# Fitting a nanobody to a bacterial iron-trafficking protein

How does a binder cover oily side chains while satisfying the charged and polar groups between them? That is the problem posed by this site on a probable Fe(2+)-trafficking protein from bacteria, where a proline-rich loop and nearby helices mix hydrophobic surface with lysines, arginines and amides.

The target sequence: MSNKVICRKYKEELDGMDKPPFPGPKGEDLFKNVSQKAWDEWLEHQKMLINEGQLNLADRESRNWLNKQMELFLSGEDYAKPSGYRPSE

The starting nanobody: QVQLVESGGGSVQAGGSLRLSCAASGYSIISLQMAWFRQAPGKGDERVAVIYSLVGRTNYADSVKGRFTISQDNAKNTVYLQMNSLKPEDTALYYCASLGLYSDTDEYDNWGQGTQVTVSS

Modelled complex:
């Protein structure tokens, strides 16, 4: 039986990753809380961001920006979404 | 835990070739920036090659450009450094490192212990 997590992005139980996506506390947090599905989608999105932005990951500013995009993408709250699609009642 | 384990070092005569491997375990390296560093006796660290395989980008130090090639096999979670036309000046401890998106610092997050390369005249 594959590991299940309550995916941070989709807010439901989904298959988790086989191993942490990178070392350290943040990688462990993602491993426990992000589905393989959400991670694979992030990898494709990350390719786009890096290619379009011509990012140099040795540059701290570029890494900080990309890390922020990862957190937004995987949070389940897309505050980069245009205009309020989620009106309060 | 992440472990980066280098292999393929050794002694070779000038003009020779070696291929180094850096196998990662415990974590995926597909979305990480991977690098080879070297430390020669009495000198500081030099980053000789960098790869970000997700988008196929590489960069090389001027001292090795045209002679060294970095590559990555994501299925094997392994980074390689092909070293051709070796010179005595290339004698050093070679080690790999990873740079993750998660770090709050500018420094590489995980380091191998290295493999010795010795190039004799």
């Amino acid at each position: 039986m594959s590991n299940k997590v309550i995916c941070r992005k989709y807010k439901e139980e989904l298959d988790g990753m086989d191993k942490p996506p990178f070392p350290g506390p943040k990688g462990e947090d993602l491993f426990k809380n992000v589905s393989q599905k959400a991670w694979d989608e992030w990898l494709e999105h990350q390719k786009m961001l890096i290619n379009e932005g011509q990012l140099n990951l040795a540059d701290r500013e570029s890494r900080n920006w990309l890390n922020k995009q990862m957190e937004l993408f995987l949070s389940g709250e897309d505050y980069a979404k245009p205009s309020g699609y989620r009106p309060s009642e | 835990q992440v472990q980066l384990v280098e292999s393929g070092g050794g002694s070779v005569q000038a003009g020779g070739s070696l291929r180094l491997s850096c196998a990662a375990s415990g974590y995926s390296i597909i979305s990480l920036q991977m690098a080879w560093f070297r430390q020669a006796p009495g000198k500081g660290d030099e980053r000789v090659a960098v790869i970000y395989s997700l988008v196929g980008r590489t960069n090389y130090a001027d001292s090795v450009k045209g002679r060294f090639t970095i590559s990555q096999d994501n299925a094997k979670n392994t980074v390689y450094l092909q070293m051709n036309s070796l010179k005595p000046e290339d004698t050093a401890l070679y080690y790999c490192a990873s740079l993750g998106l998660y770090s709050d610092t500018d420094e590489y997050d995980n380091w191998g212990q290295g493999t010795q390369v010795t190039v004799s005249s």

Every structure and effect here is computed rather than measured, and comes from a model's assessment of the predicted interface. Residues are numbered sequentially along each chain, without an antibody numbering scheme. Each step mutates the binding loops (CDRs) of the reference, meaning the best design so far, and is compared with it.

## 1. What do Y52T and T105Q do together?

Predicted binding is weaker, so the starting design remains the reference. In CDR2, Tyr52 hydrogen-bonds to the target's Gln46 and rests against its Ile50 and Leu57, while the backbone of Thr105 in CDR3 bonds to target Arg63. Threonine probably lacks the tyrosine's reach, but the mutant cannot be placed reliably, and either mutation could be responsible.

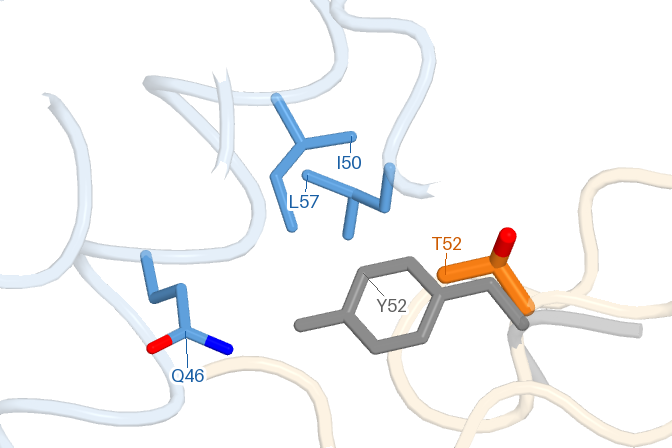
Y52T, with the old side chain in gray, the new one in orange, and target residues Gln46, Ile50 and Leu57 in blue. Here and below, any dashes link polar atoms that lie close in one sampled model; the discussion ignores those that don't recur across predictions.

## 2. How does N110V in CDR3 fare?

It strengthens predicted binding and joins the reference. The binder's Asn110 only grazes target Pro23, whereas valine packs against it, and binder Ser28 gains contact with target Lys19. A proline ring offers a hydrocarbon surface, which plausibly suits valine better than a polar amide.

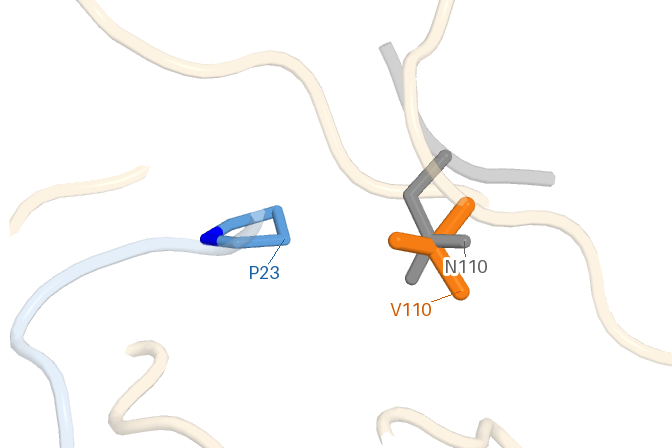
N110V beside the target's Pro23.

## 3. What happens with S31F and V110W?

Predicted binding is far weaker, and both are dropped. Ser31 in CDR1 lies at the edge of contact with the target's Pro21, Trp39 and Leu43, and binder Val110 sits on target Pro23. Two large rings may crowd these spaces, though the model offers no dependable arrangement in which to check.

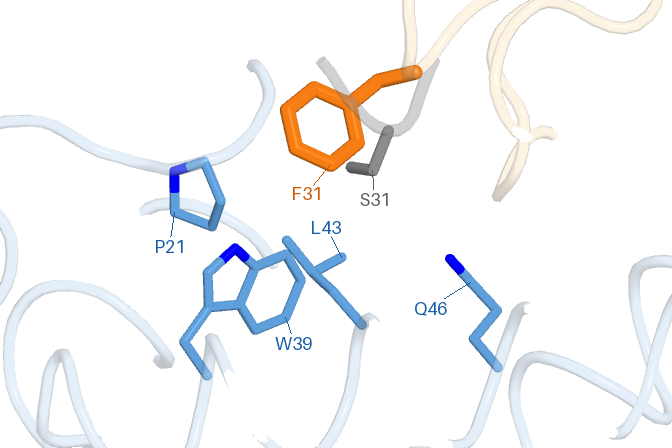
S31F with target residues Pro21, Trp39, Leu43 and Gln46.

## 4. What comes of pairing G26D with Y52V?

The pair greatly weakens predicted binding and is discarded. Binder position 26 hardly meets the target either way. Binder Val52 retains target Leu57 but loses Ile50 and the hydrogen bond to Gln46, and new contacts from the binder's Gln33 and Tyr102 do not compensate. Both designs lacking Tyr52 fall behind, suggesting that it matters, although neither changes it alone.

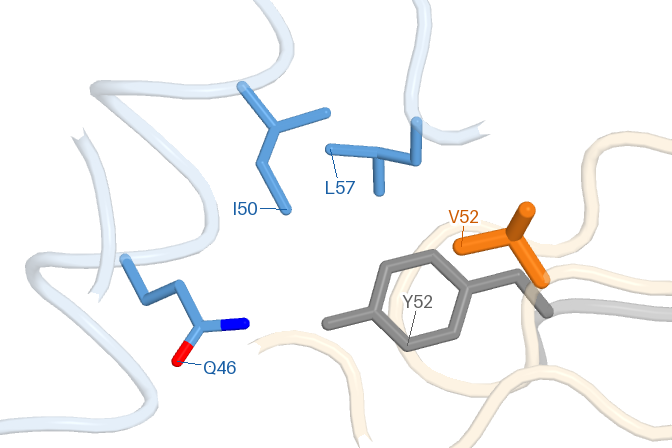
Y52V with the target's Gln46, Ile50 and Leu57.

## 5. How does CDR1 respond to S28F?

Predicted binding becomes much weaker, so serine stays. The binder's Ser28 leans on target Lys19 and forms a backbone-to-backbone hydrogen bond with target Pro20. A rigid, bulky ring might disturb that close approach, but the mutant's placement is too uncertain to tell.

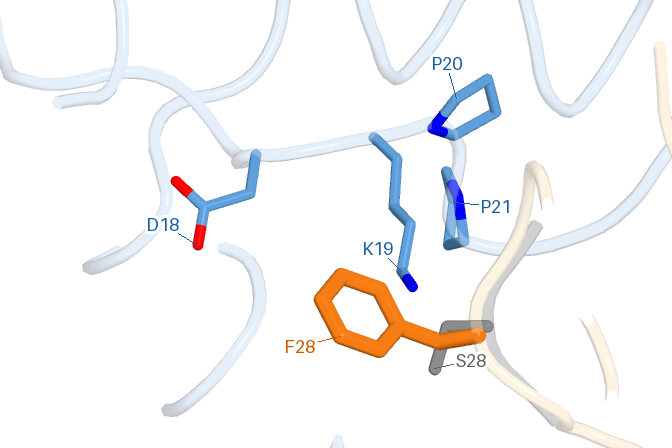
S28F near target residues Asp18, Lys19, Pro20 and Pro21.

## 6. What does L99V do in CDR3?

Predicted binding is about the same, and the reference keeps leucine. Binder Leu99 only brushes target Arg63, and the shorter valine makes no consistent contact. There seems to be little to lose here, even with binder Leu54 slipping off target Gln46.

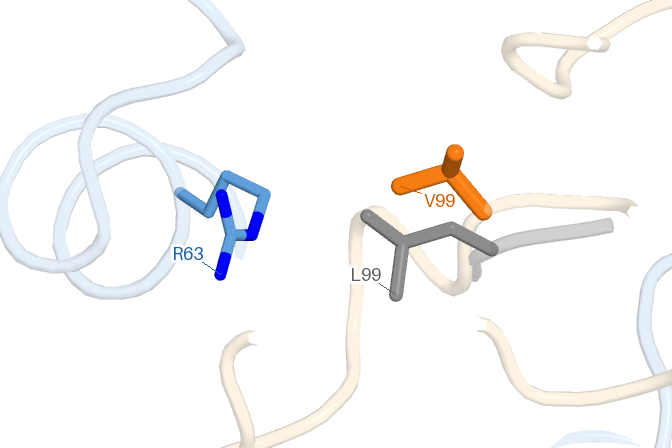
L99V and the target's Arg63.

## 7. And the same swap in CDR2, L54V?

This one weakens predicted binding and is not kept. Binder Leu54 spans Leu43, Gln46 and Lys47 on a target helix, while valine misses Leu43. The binder's neighbouring residues suffer too: Tyr52 loses target Gln46 and Ile50, and Val55 loses target Asn51. Leucine's extra length may help seat the whole loop.

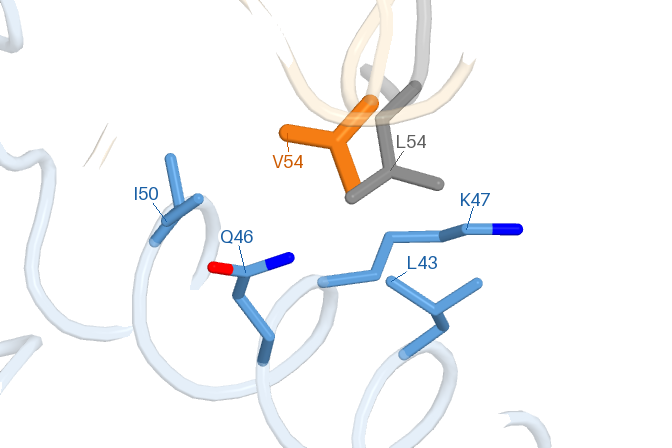
L54V with target residues Leu43, Gln46, Lys47 and Ile50.

## 8. What follows from V55W with D106G?

The result is weaker predicted binding, and the reference stands. Binder Val55 nestles among the target's Lys47, Ile50 and Asn51, whereas tryptophan meets its Ile50 and Leu57. In CDR3, glycine removes Asp106's salt bridges to target Arg60 and Arg63. Altered packing and lost charge pairing are both plausible costs.

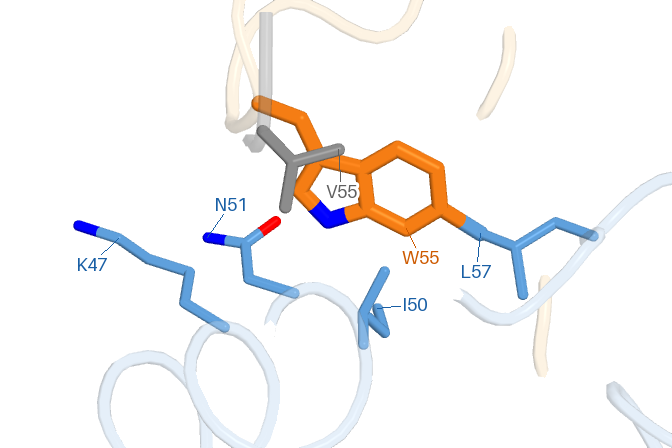
V55W with the target's Lys47, Ile50, Asn51 and Leu57.

## 9. How does S28R compare?

Predicted binding hardly moves, so the mutation is left out. Binder Arg28 preserves serine's contacts with target Lys19 and Pro20 and adds a salt bridge to target Asp18, while binder Val55 loses target Asn51. The new bridge may gain little because both charges are already comfortable in water.

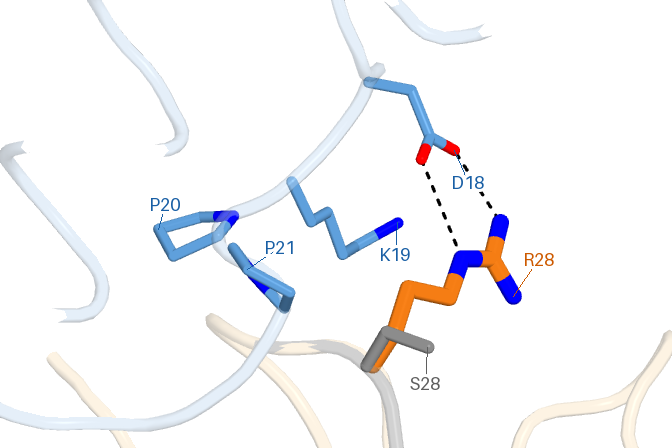
S28R alongside target residues Asp18, Lys19, Pro20 and Pro21.

## 10. What is the effect of V55T?

Predicted binding is far weaker, and valine stays. Threonine is nearly the same shape, with a hydroxyl replacing one methyl, yet it holds only target Ile50 and gives up Lys47 and Asn51. Binder Tyr52 also loses target Gln46 and Ile50. A likely explanation is that this spot needs nonpolar packing and does not repay a hydroxyl for leaving water.

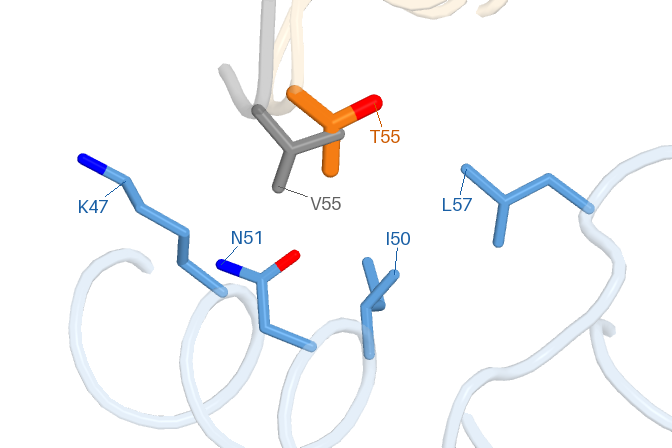
V55T near the target's Lys47, Ile50, Asn51 and Leu57.

## 11. What does V55W do on its own?

It gives weaker predicted binding and is set aside. Tryptophan touches the target's Lys47, Ile50 and Leu57, but binder Tyr52 loses target Gln46 and Ile50, and binder Arg57 loses its hydrogen bond to the backbone of target Leu55. The ring appears to displace its neighbours. Since V55W is costly alone, step 8 cannot establish a cost for D106G.

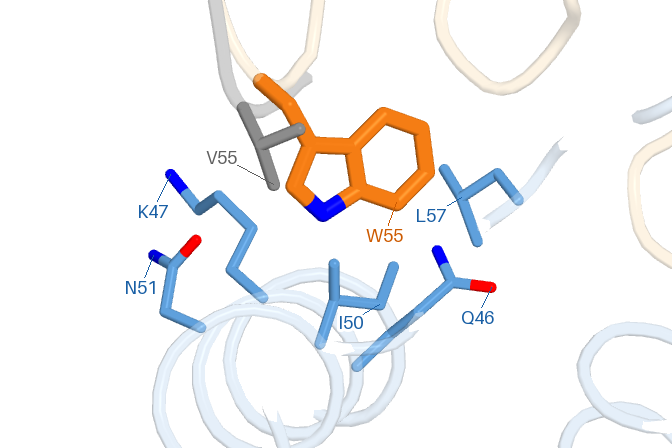
V55W with target residues Gln46, Lys47, Ile50, Asn51 and Leu57.

## 12. Where do S28T and T105P lead?

Predicted binding is stronger, and both enter the reference. Binder Thr28 keeps the backbone bond to target Pro20 but leaves Lys19. Binder Pro105 packs against target Arg63 in place of threonine's backbone bond, and that arginine now bonds to the backbones of binder Gly100 and Leu101.

Binder Ser31 also gains a bond to the backbone of target Pro21, though some contacts go, including binder Asp106's salt bridge to target Arg60. Proline may stiffen CDR3 in a useful shape, but the two mutations cannot be separated here.

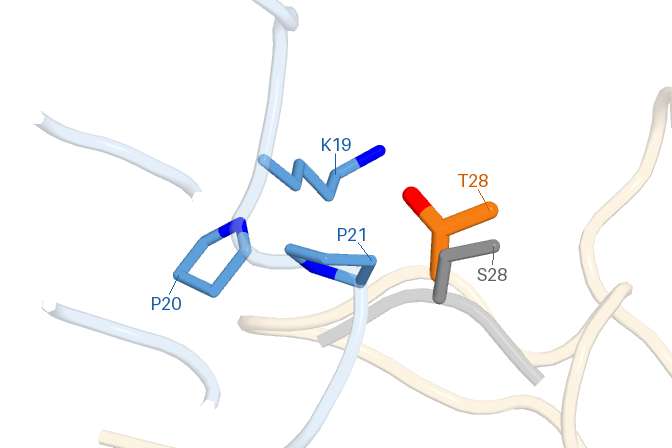
S28T beside the target's Lys19, Pro20 and Pro21.

## 13. What about G26L with L99Y?

Together they weaken predicted binding, and neither is retained. Binder Leu26 stays as marginal as glycine. Binder Leu99 now rests on target Arg63 in the reference, but tyrosine finds no lasting contact, and binder Gly100 loses its backbone bond to that arginine. Disruption there is a reasonable suspect, without clearing G26L.

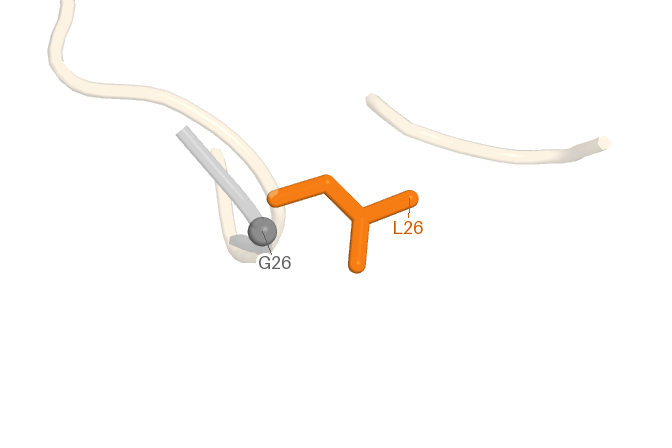
G26L, with no target residue close enough to be drawn.

## 14. How do Y27E and D104E play out?

Predicted binding weakens sharply, leaving the reference as it is. Binder Tyr27 covers the target's Phe22 and Pro23, a hydrophobic patch that should suit glutamate poorly. Binder Asp104 pairs with target Arg60, and glutamate keeps the charge while lengthening the reach. With no trustworthy model of the mutant complex, the cause remains open.

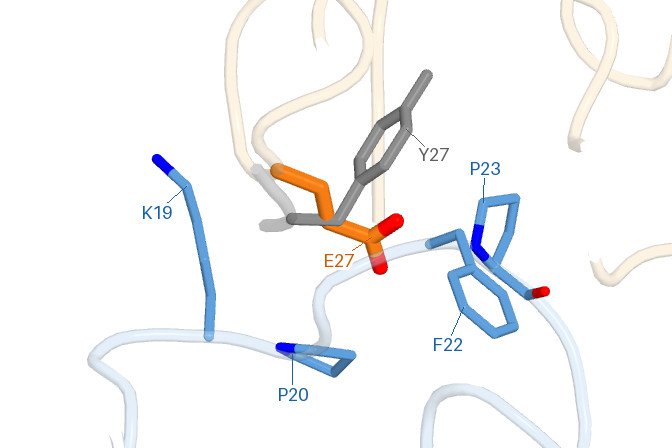
Y27E with target residues Lys19, Pro20, Phe22 and Pro23.

## 15. What do S31N and L101I bring?

Predicted binding is essentially unchanged, and neither is carried forward. Binder Asn31 trades serine's bond to target Pro21 for packing on Phe22 and Leu43 and a hydrogen bond to Gln46. Binder Ile101 reproduces leucine's contacts. Meanwhile, binder Tyr52 loses its own bond to Gln46, so gains and losses may cancel.

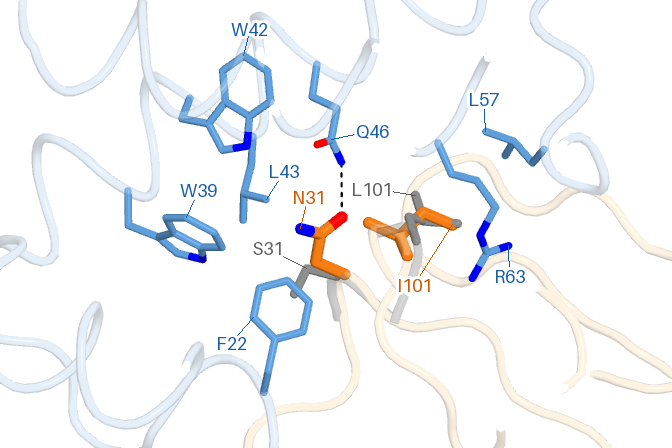
S31N and L101I among target residues including Phe22, Leu43, Gln46, Leu57 and Arg63.

## 16. How does CDR3 take G100H and L101M?

The pair makes predicted binding stronger and becomes part of the reference. Binder His100 keeps the backbone bond to target Arg63 and adds a ring against target Phe22. Binder Met101 still touches target Leu57 and exchanges its backbone bond to Arg63 for packing. Elsewhere, binder Val55 regains target Asn51, and binder Ser31 shifts from target Pro21 to Leu43. Fuller packing probably helps, though neither mutation is tested alone.

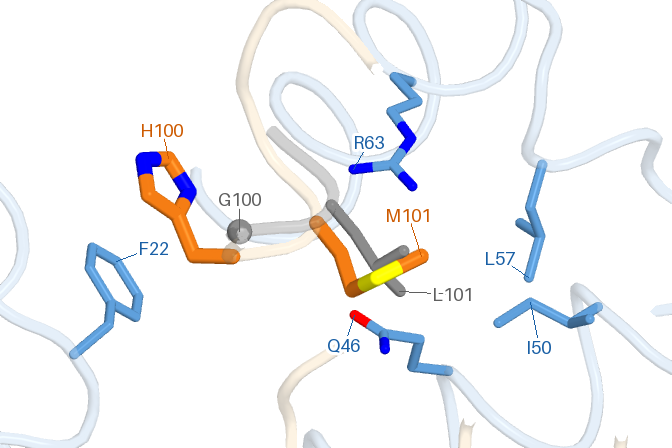
G100H and L101M with the target's Phe22, Gln46, Ile50, Leu57 and Arg63.

## 17. What does Y102H change?

Predicted binding comes out weaker, so tyrosine stays. The binder's Tyr102 contacts the target's Phe22, Trp39, Trp42, Gln46, Leu66, Asn67 and Met70, with hydrogen bonds to Trp42 and Gln46. Histidine retains only Phe22, Asn67 and Met70. Its smaller ring seems unable to fill this largely hydrophobic pocket or reach the same polar partners.

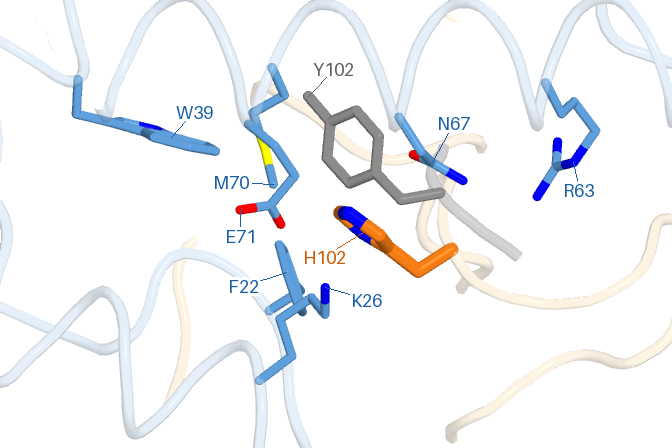
Y102H among target residues including Phe22, Trp39, Asn67 and Met70.

## The resulting design

The best design is the reference from step 16, carrying S28T, G100H, L101M, T105P and N110V. Its predicted binding is far stronger than the starting nanobody's, and its interface is modelled with confidence.

Its sequence: QVQLVESGGGSVQAGGSLRLSCAASGYTIISLQMAWFRQAPGKGDERVAVIYSLVGRTNYADSVKGRFTISQDNAKNTVYLQMNSLKPEDTALYYCASLHMYSDPDEYDVWGQGTQVTVSS

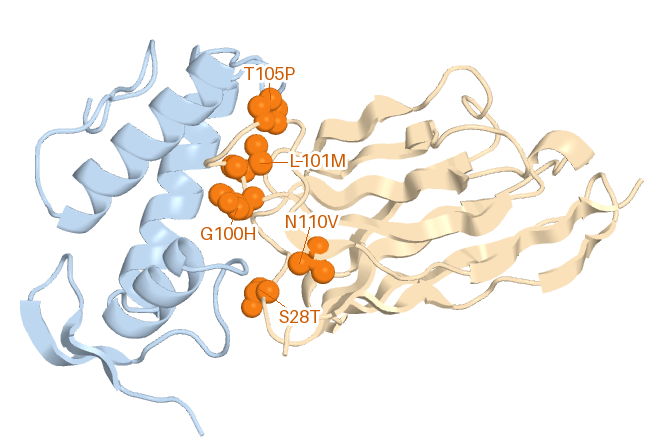
The whole final complex, with the target in pale blue, the binder in pale orange, and side chains that differ from the start as orange spheres.

## What this target wants from a binder

The predictions favor rings and nonpolar side chains over the target's Phe22 and Pro23, supplied by the binder's Tyr27, Leu32, His100 and Val110. Binder position 28 can maintain its backbone bond to that loop as serine, threonine or arginine.

Along the target's helices, they favor a close fit in CDR2: leucine at 54, a compact nonpolar valine at 55, and probably tyrosine at 52. In CDR3, Tyr102 offers both aromatic bulk and hydrogen bonding. The target's Arg63 is met by backbone bonding and by packing from binder Met101 and Pro105, while its Arg60 pairs with binder Asp104.

The predictions disfavor phenylalanine at binder position 28, a shorter side chain at 54, added polarity or bulk at 55, and histidine at 102. Glutamate at 27 and large rings at 31 and 110 also look risky, though that evidence comes from paired mutations. A new contact is most promising when the neighbouring residues can keep their own.